# Shaping a minibinder against a DJ-1/PfpI family protein

The target is a DJ-1/PfpI family protein from Enterobacterales, possibly a single domain of a larger protein. Its binding site combines a β-strand that offers backbone hydrogen bonds, a largely hydrophobic helical face, and the end of a second helix beside a polar loop.

Target sequence: MIHNITILAVPDVQLLDVSGPLDVFAEANRILHRQVYSLSVMSTGSDIITSSSGVRLMADVILSDTTSHSADTFLVAGAPDAHSHTLSEQECSAIIEMCHRSQRYGSVCTGALLLACLLIRSPNQLI

Starting binder sequence: DLELHFEVLAEREVGSTTVLLVREKATGRYGVVGYDSRADDIAGALAFLYVDSDVEDPEELFRQAVEAVKAAA

Co-folded model of the target and the binder:
């Protein structure tokens, strides 16, 4: 069975938070000489993600286009500053739903702060 | 607030980081949370969040999270 890894890259994402985990899983496939992990980059609403360094990534999956994508592991990459306010309510709900329907989820680096805004802060603490 | 979405099952302070064992209320799954112990606002000081549906031994998950924080210090 192939293990699906999906990493969410929000606008202004830190590139290393995406590429670092992907390279680890890709190296595991190479060493094992078979595809153990299936790797996908998910964007919030565009097929192009501009990272905080200006380098652009092409998304494999767009969050706003489908609720049919499932992940065995869903990772949330970080961006500089508090970016939860640039996401629509629909995008925020869709990320929360991905977290709930994925077998496991977690943060990469400052992606913890995005997840905290979505899953931990009370509604009256939103900016 | 953490308790709106998570039930806290265990807590341990490791250096300047507090590690929690939690249960996600929406799904019943176990997870671990780490944050700066000095913070007034957990959400603003969150270091990691991890939730997993395949946890057979939540206390072992908790011990692993504590050991990971120690190793990073």
């Amino acid at each position: 069975m192939i293990h699906n890894i999906t990493i969410l890259a929000v606008p202004d994402v830190q590139l290393l938070d995406v590429s670092g985990p992907l390279d680890v899983f890709a190296e595991a496939n190479r060493i094992l000489h078979r595809q153990v992990y299936s790797l996908s980059v998910m964007s919030t609403g565009s097929d192009i993600i501009t990272s905080s360094s200006g380098v652009r990534l092409m998304a494999d999956v767009i969050l706003s286009d489908t609720t049919s994508h499932s992940a065995d592991t869903f990772l949330v990459a970080g961006a500089p500053d508090a970016h939860s306010h640039t996401l629509s309510e629909q995008e925020c709900s869709a990320i929360i739903e991905m977290c709930h329907r994925s077998q496991r989820y977690g943060s990469v680096c400052t992606g913890a702060l995005l997840l905290a805004c979505l899953l931990i802060r009370s509604p009256n603490q939103l900016i | 607030d953490l308790e709106l979405h998570f039930e806290v099952l265990a807590e341990r302070e490791v250096g300047s980081t507090t590690v929690l064992l939690v249960r996600e209320k929406a799904t019943g799954r176990y997870g671990v949370v780490g944050y700066d112990s000095r913070a007034d606002d957990i959400a603003g000081a969150l270091a990691f969040l991890y939730v997993d549906s395949d946890v057979e031994d939540p206390e072992e998950l908790f011990r692993q999270a504590v050991e990971a924080v120690k190793a990073a210090a």

The binder has 73 residues, so every higher residue number belongs to the target. Initially, binder strand 4 pairs with the target strand R104–S107, and the preceding binder loop lies on the target helix around A112 and A116. The binder's N-terminal loop meets target L119 and I120, while strands 2 and 3 face H100 and Y105.

Structures and outcomes alike are computed rather than measured, with each effect drawn from a comparison of scored, predicted interfaces. Every trial modifies the best design so far, called the template, and is judged against it.

## The pairing strand and its neighbors

Trial 1 combines E24→Q, R38→D, F48→Y and Y50→F, and the predicted effect is strongly negative. In the template, E24 hydrogen-bonds to target Y105, F48 and Y50 graze the target strand, and R38 has no lasting contact. The variant cannot be placed reliably, so the cause remains open.

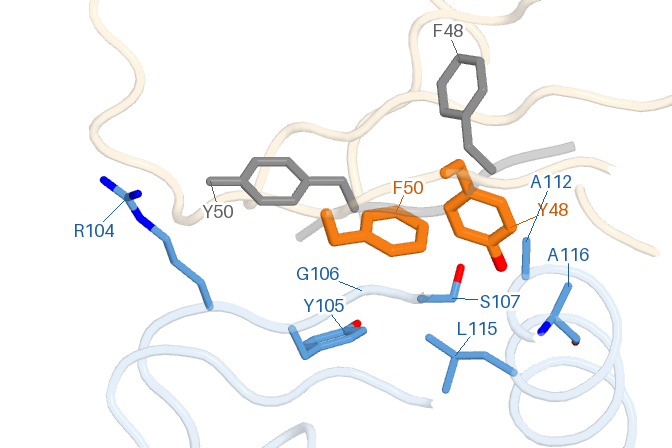
Y50→F and F48→Y beside target R104–S107 and A112, with old side chains gray, new ones orange and target residues blue. The close-ups each come from a single predicted structure, whose polar contacts are dashed; the text goes by what most predictions agree on, which may be fewer bonds.

Trial 2 makes E24→D, R29→D, L46→M and A47→K, a set predicted to destabilize the complex. D24 keeps the bond to Y105, but D29 loses arginine's packing against H100 and Y105 and its hydrogen bonds to the C99 and S102 backbone. M46 no longer reaches I120, and K47 stays peripheral. Aspartate is probably too short to replace arginine, although its share of the loss is not isolated.

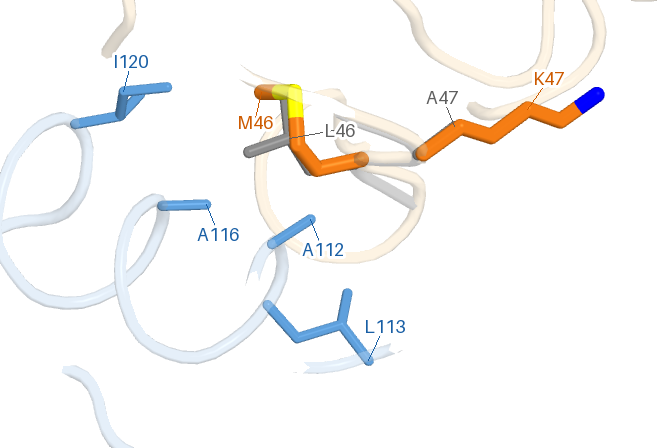
L46→M and A47→K with target A112, L113, A116 and I120.

Trial 3, with F6→P, L46→V, L49→T and D54→K, is far inferior by the score and yields no dependable binding geometry. The original F6, L46 and L49 cover the hydrophobic helix, while D54 forms a salt bridge with target R104. Reduced nonpolar coverage and a lysine facing arginine are both plausible costs.

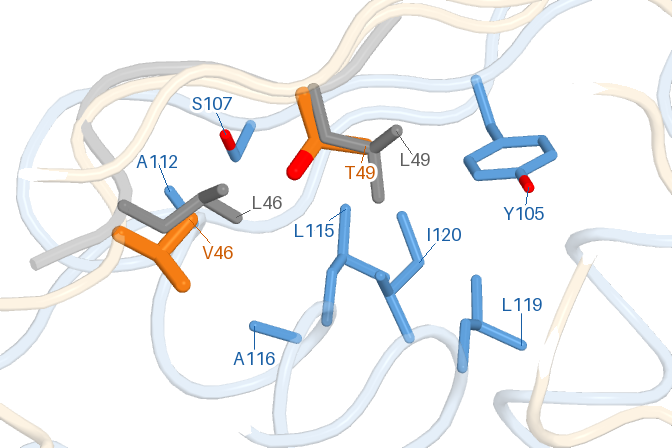
L49→T and L46→V near target Y105, S107, A112, L115 and A116.

## The N-terminal loop and the ends of the pairing strand

Trial 4 introduces L4→Y, H5→L, V51→I and D52→Y, with a large negative predicted effect. In the template, L4 and H5 touch target S122 and L119, V51 pairs with Y105, and D52 forms a salt bridge with R104. Tyrosine cannot supply that charge, but the modelled complex is too uncertain to assign blame.

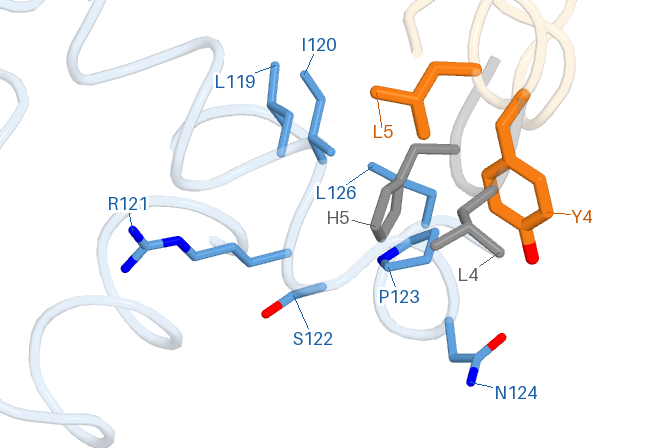
H5→L and L4→Y along target L119–N124.

Trial 5 makes D1→S, A43→V, F48→I and S53→T, and is predicted to destabilize the complex greatly. S1 retains its backbone bond to I120, V43 adds contact with C117, and I48 remains marginal. However, T53 loses the side-chain hydrogen bond to Q103, and binder L49 loses a bond to S107. Poorer hydrogen bonding along the strand may outweigh the added packing.

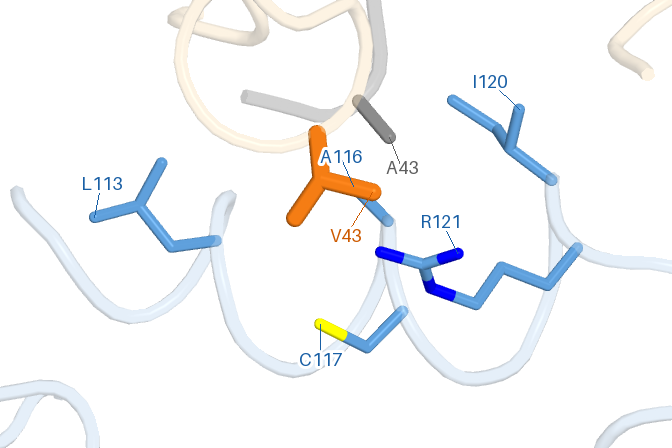
A43→V among target L113, A116, C117, I120 and R121.

Trial 6 pairs L2→M with H5→I and scores as markedly inferior. M2 still rests on I120, and I5 touches I120 as well as L119. Yet D1 loses its backbone bond to I120, and binder T27 and R29 stop packing against H100. The hydrophobic replacements may seat the loop less well.

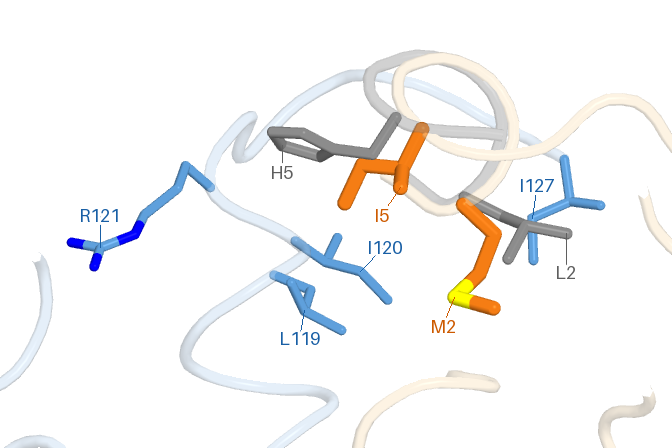
H5→I and L2→M next to target L119, I120 and R121.

Trial 7 tests H5→N alone, and the predicted effect is positive. Where histidine leaned on L119, asparagine hydrogen-bonds to its backbone, and binder A43 gains contact with I120. Backbone groups near a helix end often lack partners, which may explain why a small amide suits this spot. N5 enters the template.

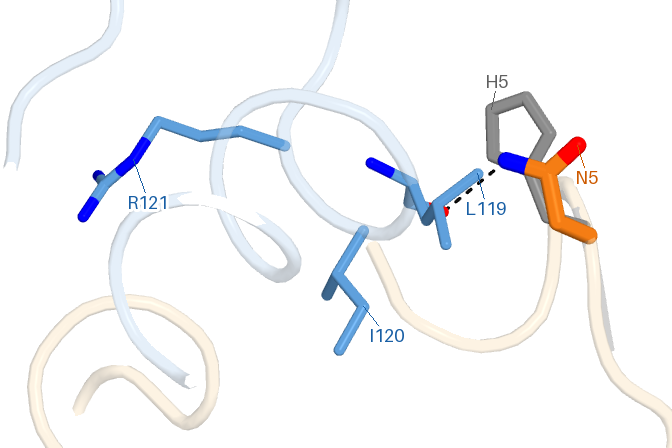
H5→N with target L119, I120 and R121.

## Around target R104 and Y105

Trial 8, E24→F, is predicted to be strongly destabilizing. The hydrogen bond from strand 2 to Y105 disappears, and the ring only brushes Y105 and L119. Binder D1, T27 and R29 also lose contacts. The tyrosine hydroxyl appears to need a polar partner, which phenylalanine cannot provide.

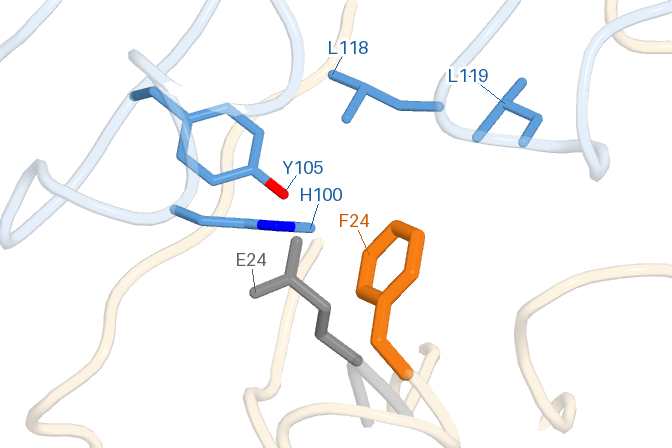
E24→F facing target H100, Y105 and L119.

Trial 9 combines F48→W and L49→Y, giving a design far inferior by the score. W48 stays peripheral. Y49 preserves the backbone bonds to S107 but trades Y105 for wider contact with the helix, while binder A43 and L46 lose I120. Crowding or burial of the hydroxyl could be responsible, though tryptophan may contribute.

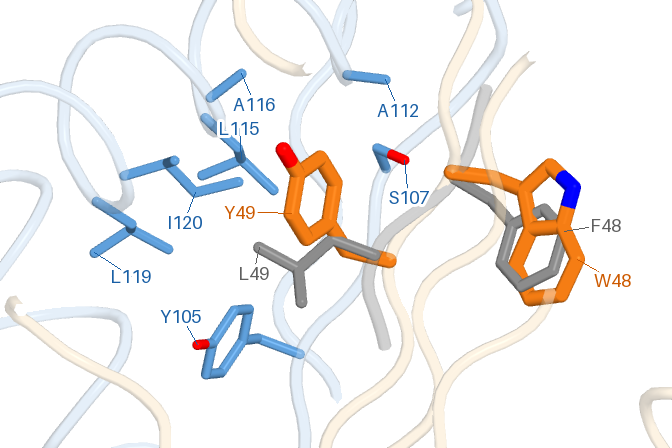
L49→Y and F48→W with target Y105, S107, L115, A116 and I120.

Trial 10 makes L2→R, G44→P, Y50→P and E59→S, and the predicted effect is again strongly negative. No trustworthy placement emerges. Previously L2 lay against I120 and Y50 against R104, while G44 and E59 had little or no contact. Proline lacks a backbone NH and restricts conformation, so it may disrupt strand 4 or the preceding loop.

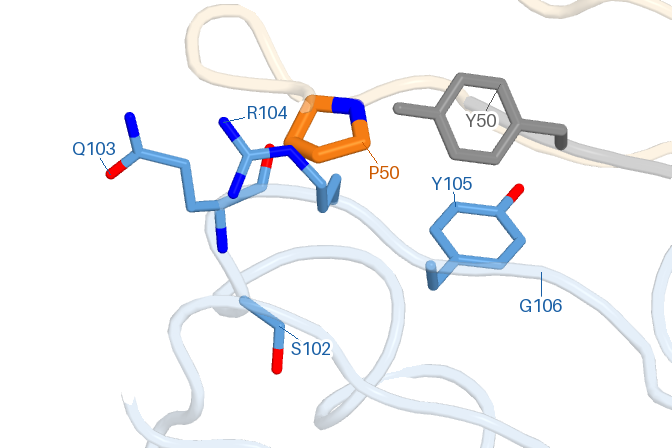
Y50→P, with the variant laid onto the earlier design's pose, beside target S102–G106.

Trial 11, D52→E, is predicted to destabilize the complex. Glutamate still lies against R104 but loses the salt bridge, and the D54–R104 and D41–R121 bridges vanish too. Since charge is unchanged, the extra methylene probably misplaces the carboxylate.

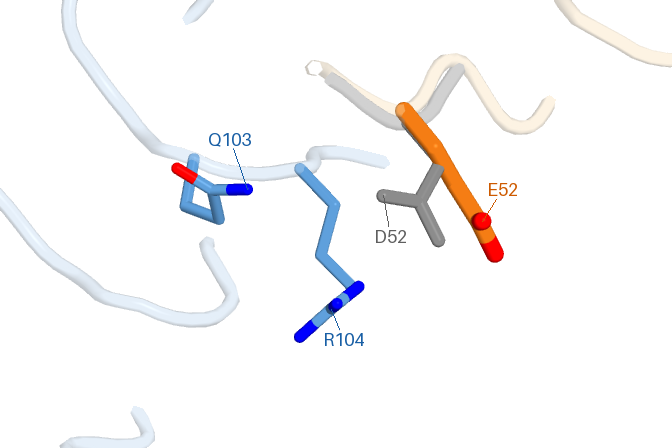
D52→E alongside target Q103 and R104.

## The helical face

Trial 12 introduces A45→G and L46→A, which together are predicted to stabilize the complex. G45, like the alanine before it, only skims L113. Leucine 46 had covered A112, A116 and I120, whereas alanine sits on A112 and L113. Meanwhile, binder A43 gains A116 and L49 gains L119, suggesting that a slimmer loop settles closer to the helix. Both substitutions are carried forward.

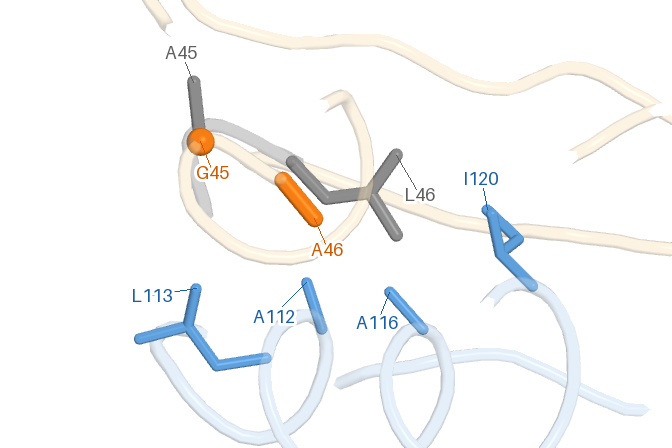
L46→A and A45→G against target A112, L113, A116 and I120.

Trial 13 combines R29→W, V33→L, A47→L and L49→F, and is superior by the score. F49 keeps the bonds to S107 and leaves Y105 to spread over L115, A116, L119 and I120, a patch well suited to a nonpolar ring. W29 retains packing with H100 and Y105 without arginine's hydrogen bonds, while L33 and L47 remain marginal.

Elsewhere, E24 gains a hydrogen bond to H100, A43 reaches C117, and D54 loses its salt bridge. Better hydrophobic coverage may explain the gain, but no single substitution can be credited. All four join the template.

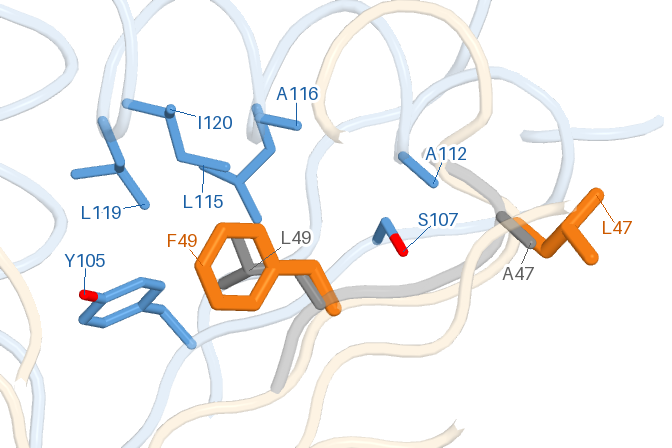
L49→F and A47→L with target S107, A112, L115, A116, L119 and I120.

## The loops around the site

Trial 14, D54→N, has an essentially neutral predicted effect. D54 has no persistent contact in this template, and asparagine adds a hydrogen bond to Q103, perhaps merely replacing one to water. The template keeps D54.

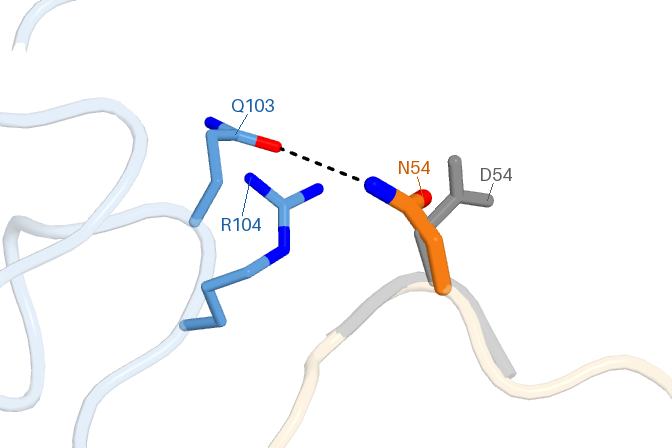
D54→N near target Q103 and R104.

Trial 15 tests I42→P, and the score hardly moves. Either residue only grazes I120, and the loop apparently accommodates proline. I42 is retained.

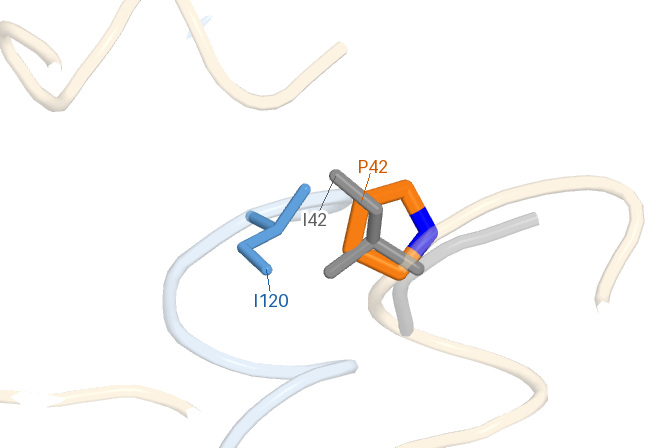
I42→P beside target I120.

Trial 16, L4→R, leaves predicted stability about the same. Leucine now has no steady partner, and arginine scarcely reaches S122, consistent with a position facing solvent. The substitution is not adopted.

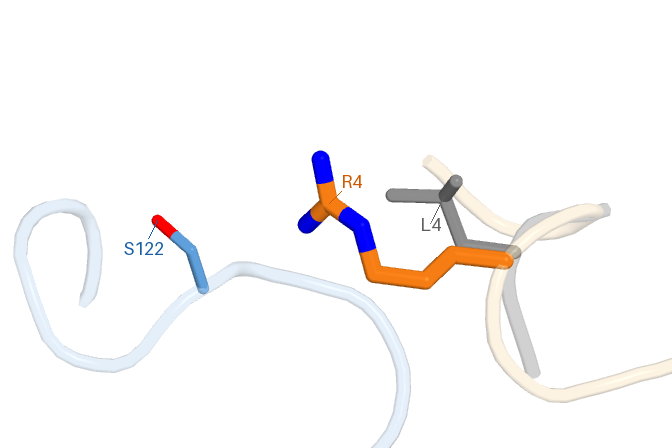
L4→R near target S122.

## Across the strand and helix

Trial 17 pairs V51→F with S53→N, and the predicted effect is strongly negative. Backbone pairing with Y105 and Q103 survives, but asparagine loses the serine side chain's hydrogen bonds to Q103. Although F49 gains A112, A43 loses C117 and A46 loses L113. Added bulk at the strand's end may disturb the fit farther away.

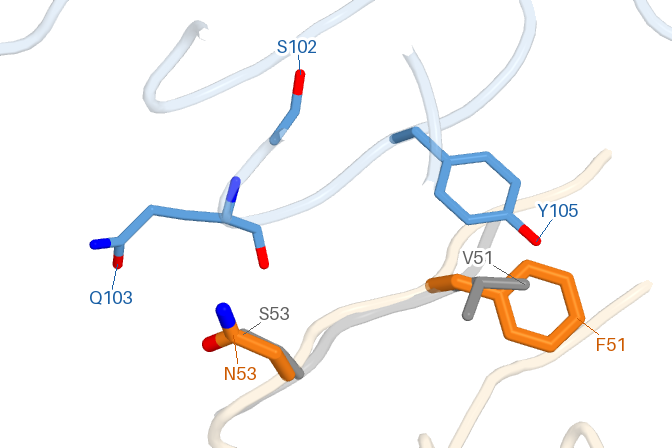
S53→N and V51→F with target S102, Q103 and Y105.

Trial 18 makes N5→M and A46→L, and is predicted to destabilize the complex severely. The binder shifts, and neither new side chain holds a contact. N5's bond to L119, A46's packing, the D41–R121 salt bridge and A43's contacts with A116 and C117 are lost. This fits the earlier gains with N5 and a slim loop, without separating the two effects.

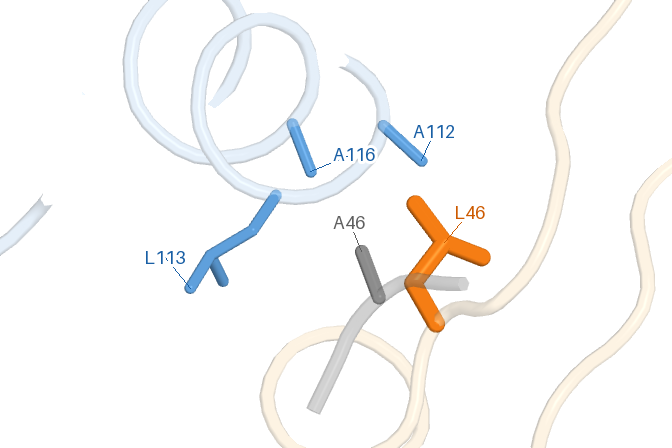
A46→L by target A112, L113 and A116.

Trial 19, with E24→N and V51→A, is far inferior by the score, and its binding geometry is unresolved. In the template, E24 hydrogen-bonds to H100 and Y105, and V51 lies against Y105. Shortening both side chains plausibly leaves that tyrosine poorly engaged.

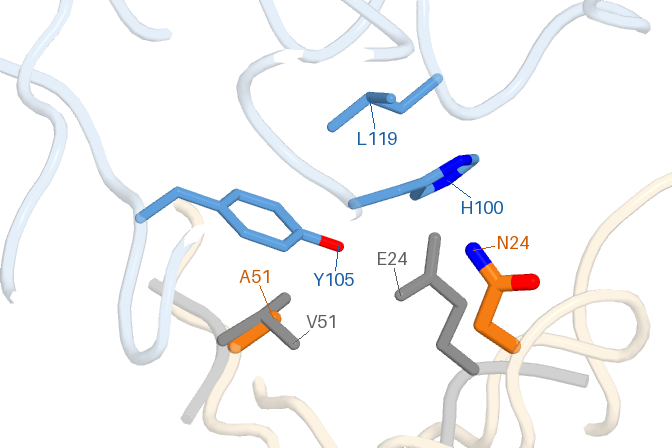
V51→A and E24→N around target H100, Y105 and L119.

## The whole interface

The best design is the template from trial 13, far superior to the start by the score and with a confidently predicted interface. It carries H5→N, R29→W, V33→L, A45→G, L46→A, A47→L and L49→F.

Final binder sequence: DLELNFEVLAEREVGSTTVLLVREKATGWYGVLGYDSRADDIAGGALFFYVDSDVEDPEELFRQAVEAVKAAA

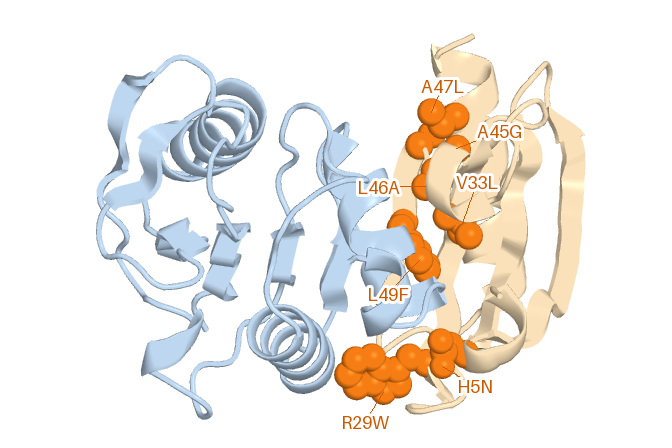
The final complex, with the target pale blue, the binder pale orange and side chains that differ from the start as orange spheres.

The predictions favor a binder whose backbone at positions 49, 51 and 53 pairs with target S107, Y105 and Q103. Around that pairing, they favor a compact valine at 51, aspartate at 52 for R104, serine at 53 for Q103, and a hydrogen-bonding glutamate at 24 for H100 and Y105. A large side chain at 29, such as tryptophan, covers those same two rings.

On the helical face, the favored combination is phenylalanine at 49 with small residues at 43, 45 and 46, flanked by the D41–R121 salt bridge. L2 and F6 add nonpolar contact, and asparagine at 5 bonds to the L119 backbone. Positions 4, 42 and 54 tolerate the substitutions tried.

The clearest things to avoid are a nonpolar ring at 24 and a longer acid at 52. Combined substitutions also argue, less directly, against hydrophobic residues at 5, a short acid at 29, proline in the pairing strand, and added bulk at 46, 51 or 53.